Tuning a minibinder against bacterial adenylate kinase

The target is bacterial adenylate kinase: MRRLLFIGPPGAGKGTQAALVASRLQIPHISTGEMFRFHVSSGTDLGQQVDALLEAGTYVPDELTVAMLAERLQEPDTASGFILDGFPRTANQVAALDELLGDGLDRVVLFDVKEDALVDRMLARGRVDDTEDTIRRRFRIYEEETAPLLDIYKSRGLVVEVDGLGEIDEVTDLVLEALNR

The starting design is a 72-residue minibinder: MVEEIIKLIKEKGFKLEASGKYFYFFKNKDGDIAIILILYEGKILYREIPIEKIKNPDKLLDFLIIYFGDDD

Backbone model:
């Protein structure tokens, strides 16, 4: 059973690596962003709830995010493991995930990349209207909401750190090596 | 097609405040009206919302960045 979580600051490549490692381990990559977009685009009951909340100018509560993940984890392809990306992001979501999984995650991969290196990378990729201020807002979101989870998972002995700078295949190999330790 | 919609929004005096792979967030000159575009599978969700109707505009923007920004 490989129940994995990938965490890292924006631009660290954690989603790219999650997809590649998931393919190598023959387990699904589960991205909450992709789940939200799937439900909204497909018009599912959950997607209609998300759409109504966005139309009313409100953000989506944790309960709906947990419901989408719970539904995804009932699919047979998750029985041998999975890689989570984008959830949990808060202590409340950690508690919800623990309740959903029973015995929790097996490993957490932390992509260790400095903010300034990632700001330069994100500016260089040329996304429309990306400014340094906008990019640094993404880092503040990461620091305020996501990074504090690391104390929780470190206290459980689940965290392995990987240098996220480098060629894509080299980082993938580092992740796979870290997961075998 | 989204480029044409963005052009029209800018011609109405709105400025882009933030965007990601799957969303655009605009405010007008006075900062009292937002336009939100959400992109999914060839369709565009368009919403024009007075800022005063949005419970927490910063939290809504953070939610869009997190789940519709796709910041690898």
């Amino acid at each position: 059973m490989r129940r994995l979580l990938f965490i890292g600051p924006p631009g660290a490549g954690k989603g790219t690596q999650a997809a590649l490692v998931a393919s190598r381990l023959q387990i699904p990559h589960i991205s909450t962003g992709e789940m939200f977009r799937f439900h909204v685009s497909s018009g599912t009951d959950l997607g209609q709830q998300v759409d109504a909340l966005l139309e009313a100018g409100t953000y989506v509560p944790d309960e709906l995010t947990v419901a989408m993940l719970a539904e995804r984890l009932q699919e047979p392809d998750t029985a041998s493991g999975f890689i989570l990306d984008g959830f949990p992001r808060t202590a409340n979501q950690v508690a919800a995930l623990d309740e959903l999984l029973g015995d929790g995650l097996d490993r957490v991969v932390l992509f260790d990349v400095k903010e300034d290196a990632l700001v330069d990378r994100m500016l260089a990729r040329g996304r429309v209207d990306d400014t340094e201020d906008t990019i640094r807002r993404r880092f503040r979101i990461y620091e305020e909401e996501t990074a504090p989870l690391l104390d929780i998972y470190k206290s459980r002995g689940l965290v392995v750190e990987v240098d996220g700078l480098g060629e894509i295949d080299e980082v993938t190999d580092l992740v796979l090596e870290a997961l075998n330790r | 097609m989204v480029e044409e919609i963005i052009k029209l929004i800018k011609e109405k005096g709105f400025k882009l405040e933030a965007s990601g792979k799957y969303f655009y967030f605009f405010k007008n000159k006075d900062g009292d009206i937002a336009i939100i575009l959400i992109l999914y599978e060839g369709k565009i969700l368009y919403r024009e919302i007075p800022i005063e109707k949005i419970k927490n505009p910063d939290k809504l923007l953070d939610f869009l960045i997190i789940y519709f920004g796709d910041d690898d």

The binder's second helix lies against target Phe36, Tyr59, Arg137 and Ile141. Its acidic tail reaches the target's glycine-rich loop around Gly13, and its third and fourth strands face target Val40, Ser41, Asp51 and Glu55. All structures and binding effects here are computed, not measured. Each round mutates the best binder so far, called the reference.

Round 1 changes Ile38 to Asp and Arg47 to Val, and is predicted to weaken binding. Arg47, on the fourth strand, forms salt bridges with target Asp51 and Glu55, while Ile38, on the third, grazes target Leu54. Valine cannot keep those bridges, but the mutant cannot be placed reliably, so the cause is uncertain.

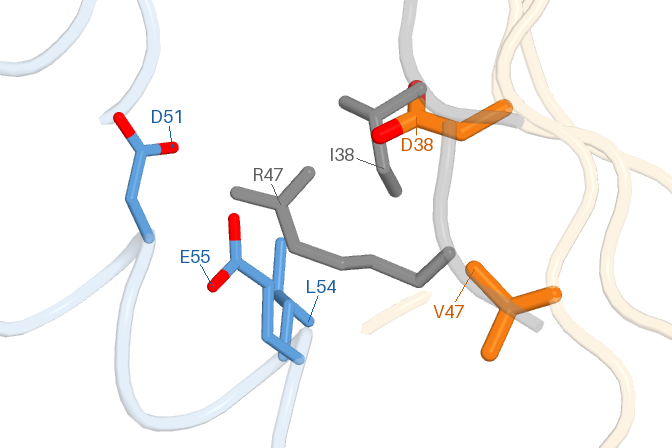
Arg47 to Val and Ile38 to Asp near target Asp51, Leu54 and Glu55, with old side chains gray, new ones orange and target residues blue. Throughout, dashed lines are the polar contacts of just the one model drawn; the text counts only contacts that most of the models share.

Round 2, Leu45 to Asn with Arg47 to Tyr, gives a predicted gain. Leu45 hardly reaches target Asp51, whereas both new side chains hydrogen-bond to it. Tyr47 also packs against target Asp51, Leu54 and Glu55, so a broad ring and new hydrogen bonds may outweigh the lost salt bridges. This becomes the reference.

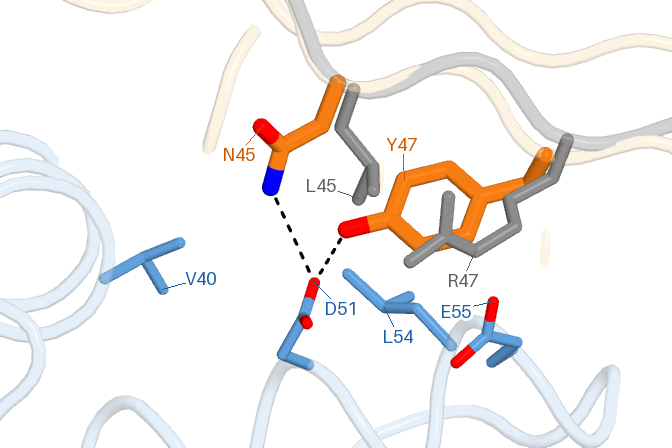
Arg47 to Tyr and Leu45 to Asn near target Val40, Asp51, Leu54 and Glu55.

In round 3, Ala18 to Gly and Leu60 to Glu lower predicted affinity. Leu60, on the second helix, rests against target Gly57 and Tyr59, which glutamate only brushes. Gly18 loses a faint contact with target Thr134 and may also loosen the first strand.

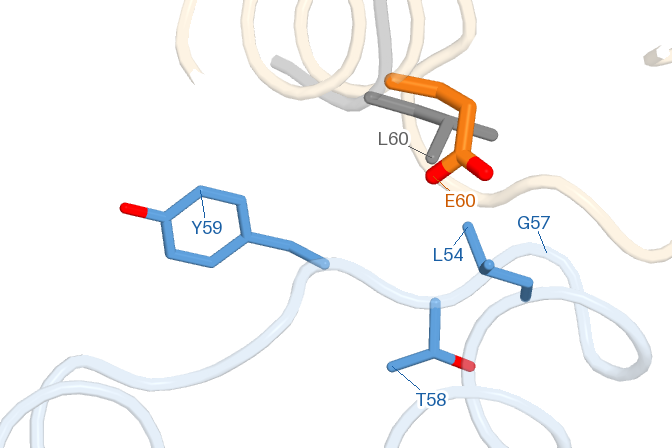
Leu60 to Glu near target Leu54, Gly57, Thr58 and Tyr59.

Round 4 pairs Lys43 to Ile with Glu48 to Ile, and is predicted to strengthen binding. Ile43 settles against target Ser41, which lysine only skims, and binder Tyr40 gains a hydrogen bond to target Glu34. Position 48 has no lasting contact either way, though isoleucine's preference for strands may help at both sites. Both mutations are kept.

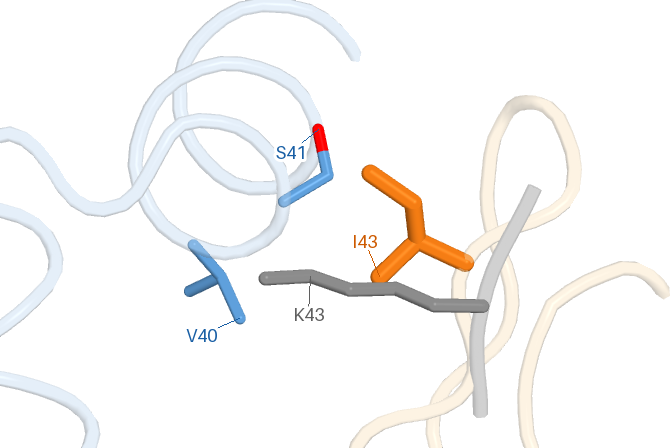
Lys43 to Ile beside target Val40 and Ser41.

Round 5, Ser19 to Lys with Asp62 to Tyr, brings a predicted loss. Lys19 keeps the backbone hydrogen bond to target Arg138 and adds contact with target Asp129. On the second helix, Tyr62 lies against target Ile141 and Glu145 but gives up aspartate's salt bridge to target Arg137, a plausible cost.

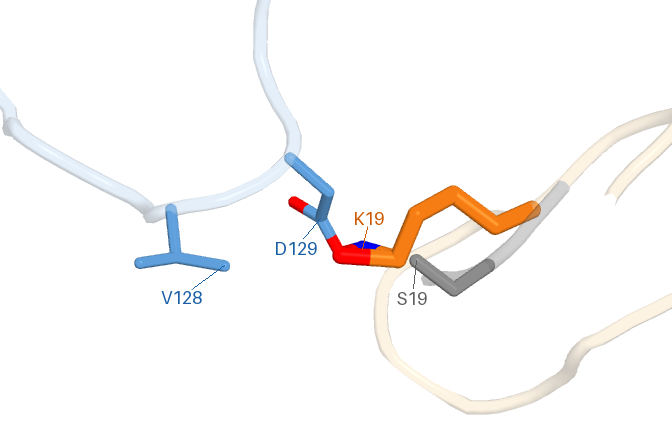
Ser19 to Lys beside target Val128 and Asp129.

Round 6 changes Asp62 to Met and Tyr67 to His, and predicted affinity is lower. Met62 still touches target Ile141, but binder positions 58 and 62 both lose their salt bridges to target Arg137. Further along the helix, His67 stays against target Phe36 and trades packing for a hydrogen bond at target Thr32.

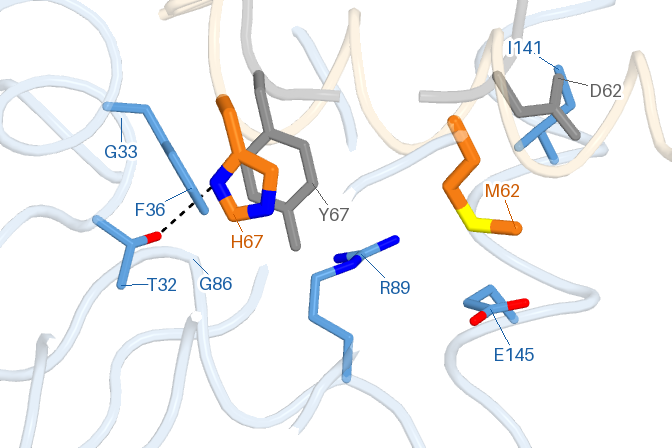
Tyr67 to His and Asp62 to Met among target Thr32, Phe36, Arg89 and Ile141.

Round 7, Leu8 to Glu with Gly42 to Asp, yields higher predicted affinity. Position 8, on the first helix, has no steady target contact, and loop residue Asp42 only grazes target Ser41. Nearby, binder Glu41 gains a salt bridge to target Arg37, while binder Tyr40 shifts from target Glu34 and Phe38 to target Val40. The benefit may therefore be indirect. This design becomes the reference.

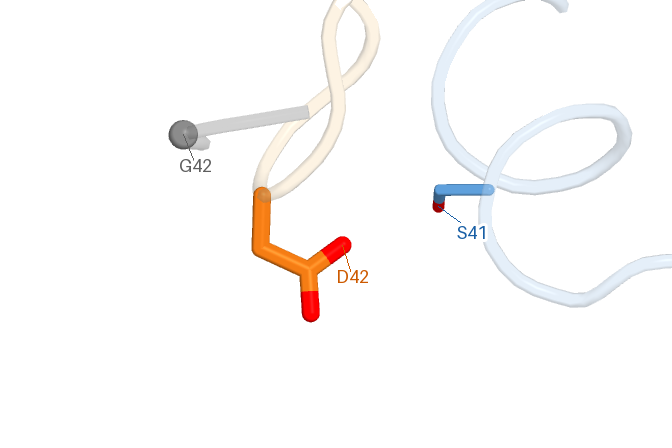
Gly42 to Asp beside target Ser41.

In round 8, Tyr22 to Asn and Asp62 to Tyr are predicted to weaken binding greatly. Loop position 22 touches target Arg37 with either side chain. Tyr62 hydrogen-bonds to the backbone of target Arg89, but this seems poor compensation, as binder positions 58 and 62 again lose their bridges to target Arg137.

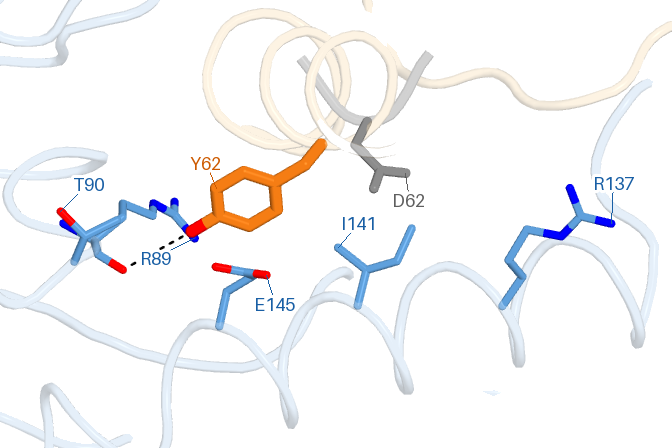
Asp62 to Tyr among target Arg89, Arg137, Ile141 and Glu145.

Round 9, Tyr40 to Arg with Asp42 to Gly, gives a large predicted loss. Arg40 exchanges contact with target Val40 for target Ser41 and remains beside target Arg37, where like charges may repel. Gly42 undoes part of round 7, and binder Glu41 loses its hold on target Arg37 and Ser41.

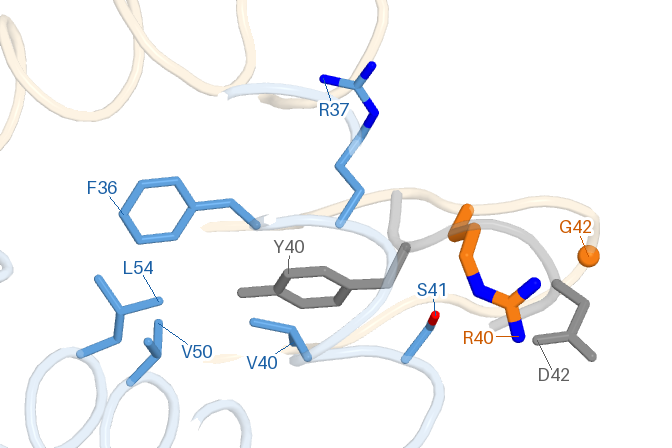
Tyr40 to Arg and Asp42 to Gly near target Arg37, Val40 and Ser41.

Round 10 changes Leu60 to Phe and Tyr67 to Lys, lowering predicted affinity. Phe60 adds contacts with target Leu54 and Thr58, while Lys67 keeps target Phe36 but loses target Thr32. A positive charge may be unwelcome near target Arg89, although the bulkier Phe60 could also contribute.

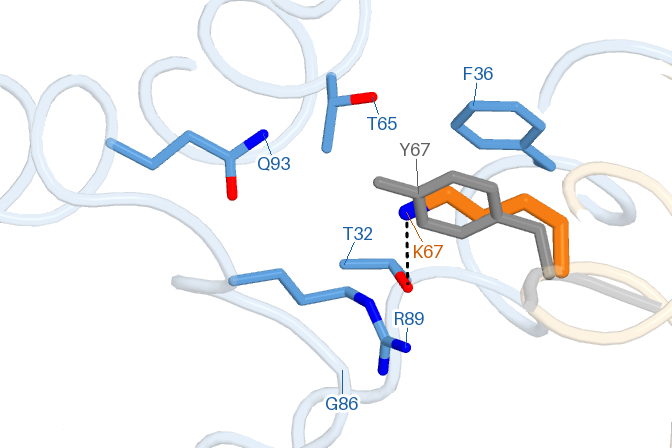
Tyr67 to Lys among target Thr32, Phe36, Arg89 and Gln93.

Round 11, Ile65 to Leu with Asp71 to Asn, is predicted to weaken binding. Leu65 preserves the helix's packing against target Arg138 and Ile141. In the tail, Asp71 bridges to target Arg125, Arg127 and Arg138, whereas neutral Asn71 makes just a backbone hydrogen bond to target Lys14. The missing charge is the likelier cause.

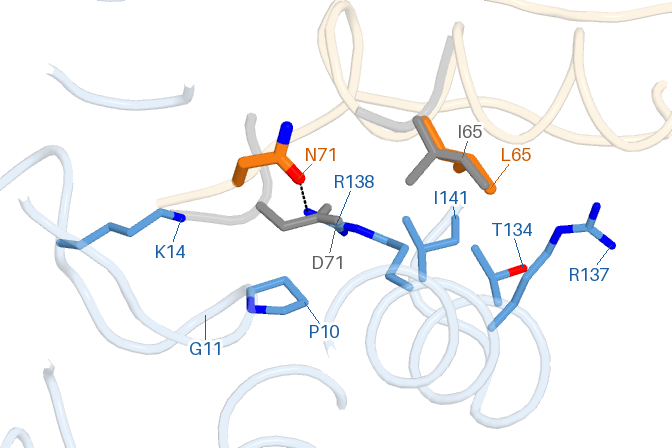
Asp71 to Asn and Ile65 to Leu near target Pro10, Lys14, Arg138 and Ile141.

In round 12, Glu17 to His and Glu41 to Ile leave predicted affinity about level. His17 drops a faint contact with target Asp129. Ile41 loses the salt bridge to target Arg37 but packs against it and target Phe38, suggesting that this bridge is replaceable. The reference stays.

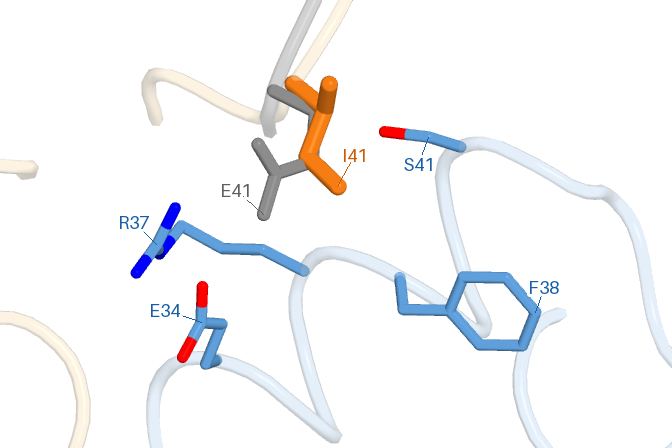
Glu41 to Ile near target Glu34, Arg37, Phe38 and Ser41.

Round 13 combines Asp42 to Ser with Tyr67 to Arg, and predicted affinity is much lower. Arg67 stays against target Phe36 and hydrogen-bonds to target Thr32 and Gly86, but like lysine it may put an unsuitable charge where a ring sat. Ser42 loses the light touch on target Ser41, and binder Glu41 leaves target Arg37.

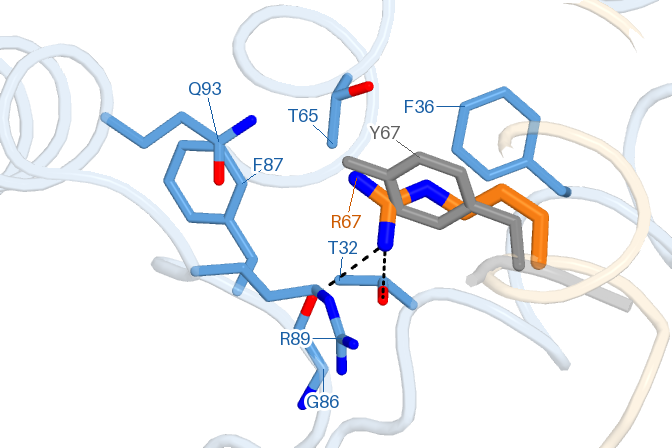
Tyr67 to Arg among target Thr32, Phe36, Gly86 and Arg89.

Round 14, Leu39 to Asp with Asp72 to Leu, brings a predicted loss. Terminal Asp72 hydrogen-bonds along target Ala12 to Thr16, a phosphate-binding motif suited to negative charge. Leu72 manages only a backbone bond to target Gly11 and packing against target Gly15. Asp39 loses a slight contact with target Arg37 and may unsettle the third strand.

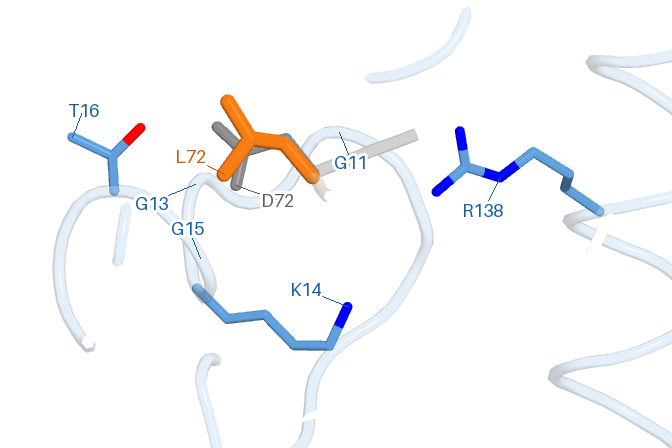
Asp72 to Leu beside target Gly11, Lys14, Gly15 and Thr16.

Round 15 changes Tyr47 to Leu and Asp62 to Tyr, for a large predicted loss. Leu47 retains target Glu55 but loses the hydrogen bond to target Asp51 and the contact with target Leu54. Tyr62 again forfeits the bridge to target Arg137, so two separate patches probably suffer.

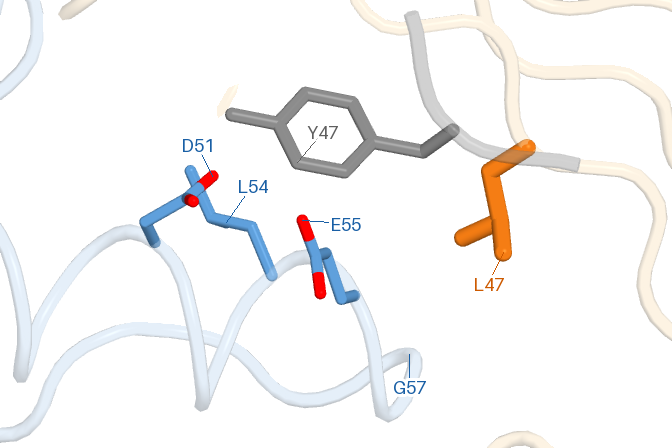
Tyr47 to Leu near target Asp51, Leu54, Glu55 and Gly57.

The best design is the round 7 reference, with far higher predicted affinity than the start: MVEEIIKEIKEKGFKLEASGKYFYFFKNKDGDIAIILILYEDIINYYIIPIEKIKNPDKLLDFLIIYFGDDD

It carries Leu8 to Glu, Gly42 to Asp, Lys43 to Ile, Leu45 to Asn, Arg47 to Tyr and Glu48 to Ile, and its interface is modelled with confidence.

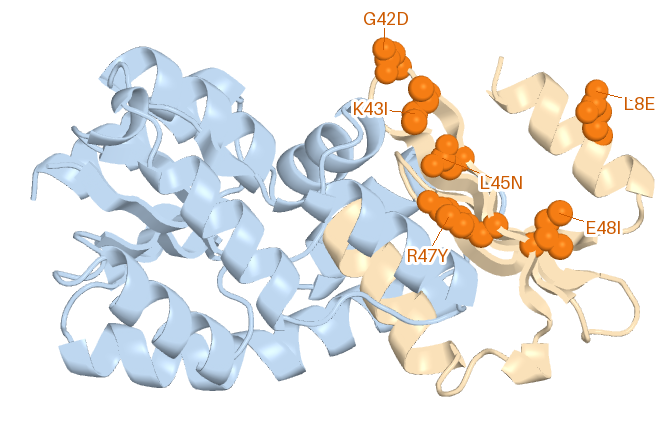
The final complex, with the target pale blue, the binder pale orange and side chains that differ from the start as orange spheres.

Because the mutations come in pairs, preferences at single positions are inferences. The predictions favor acidic binder residues at the target's anion-friendly sites: Asp58 and Asp62 at target Arg137, Asp71 among target Arg125, Arg127 and Arg138, and Asp72 in the glycine-rich loop. They also favor keeping the helix's nonpolar and aromatic face, with Leu60 against target Tyr59 and Tyr67 against target Phe36, alongside the untested Phe63 and Ile66. On the binder's sheet, they favor Asn45 and Tyr47 as hydrogen-bond partners for target Asp51, Ile43 against target Ser41, and Tyr40 against target Arg37, with Asp42 in the adjoining loop.

The predictions disfavor removing the binder's charge at 62, 71 or 72, placing basic side chains at 40 or 67, and swapping nonpolar residues for acids at 38, 39 or 60. Extra contacts alone do not ensure a predicted gain, especially when they come at the cost of the salt bridges to target Arg137.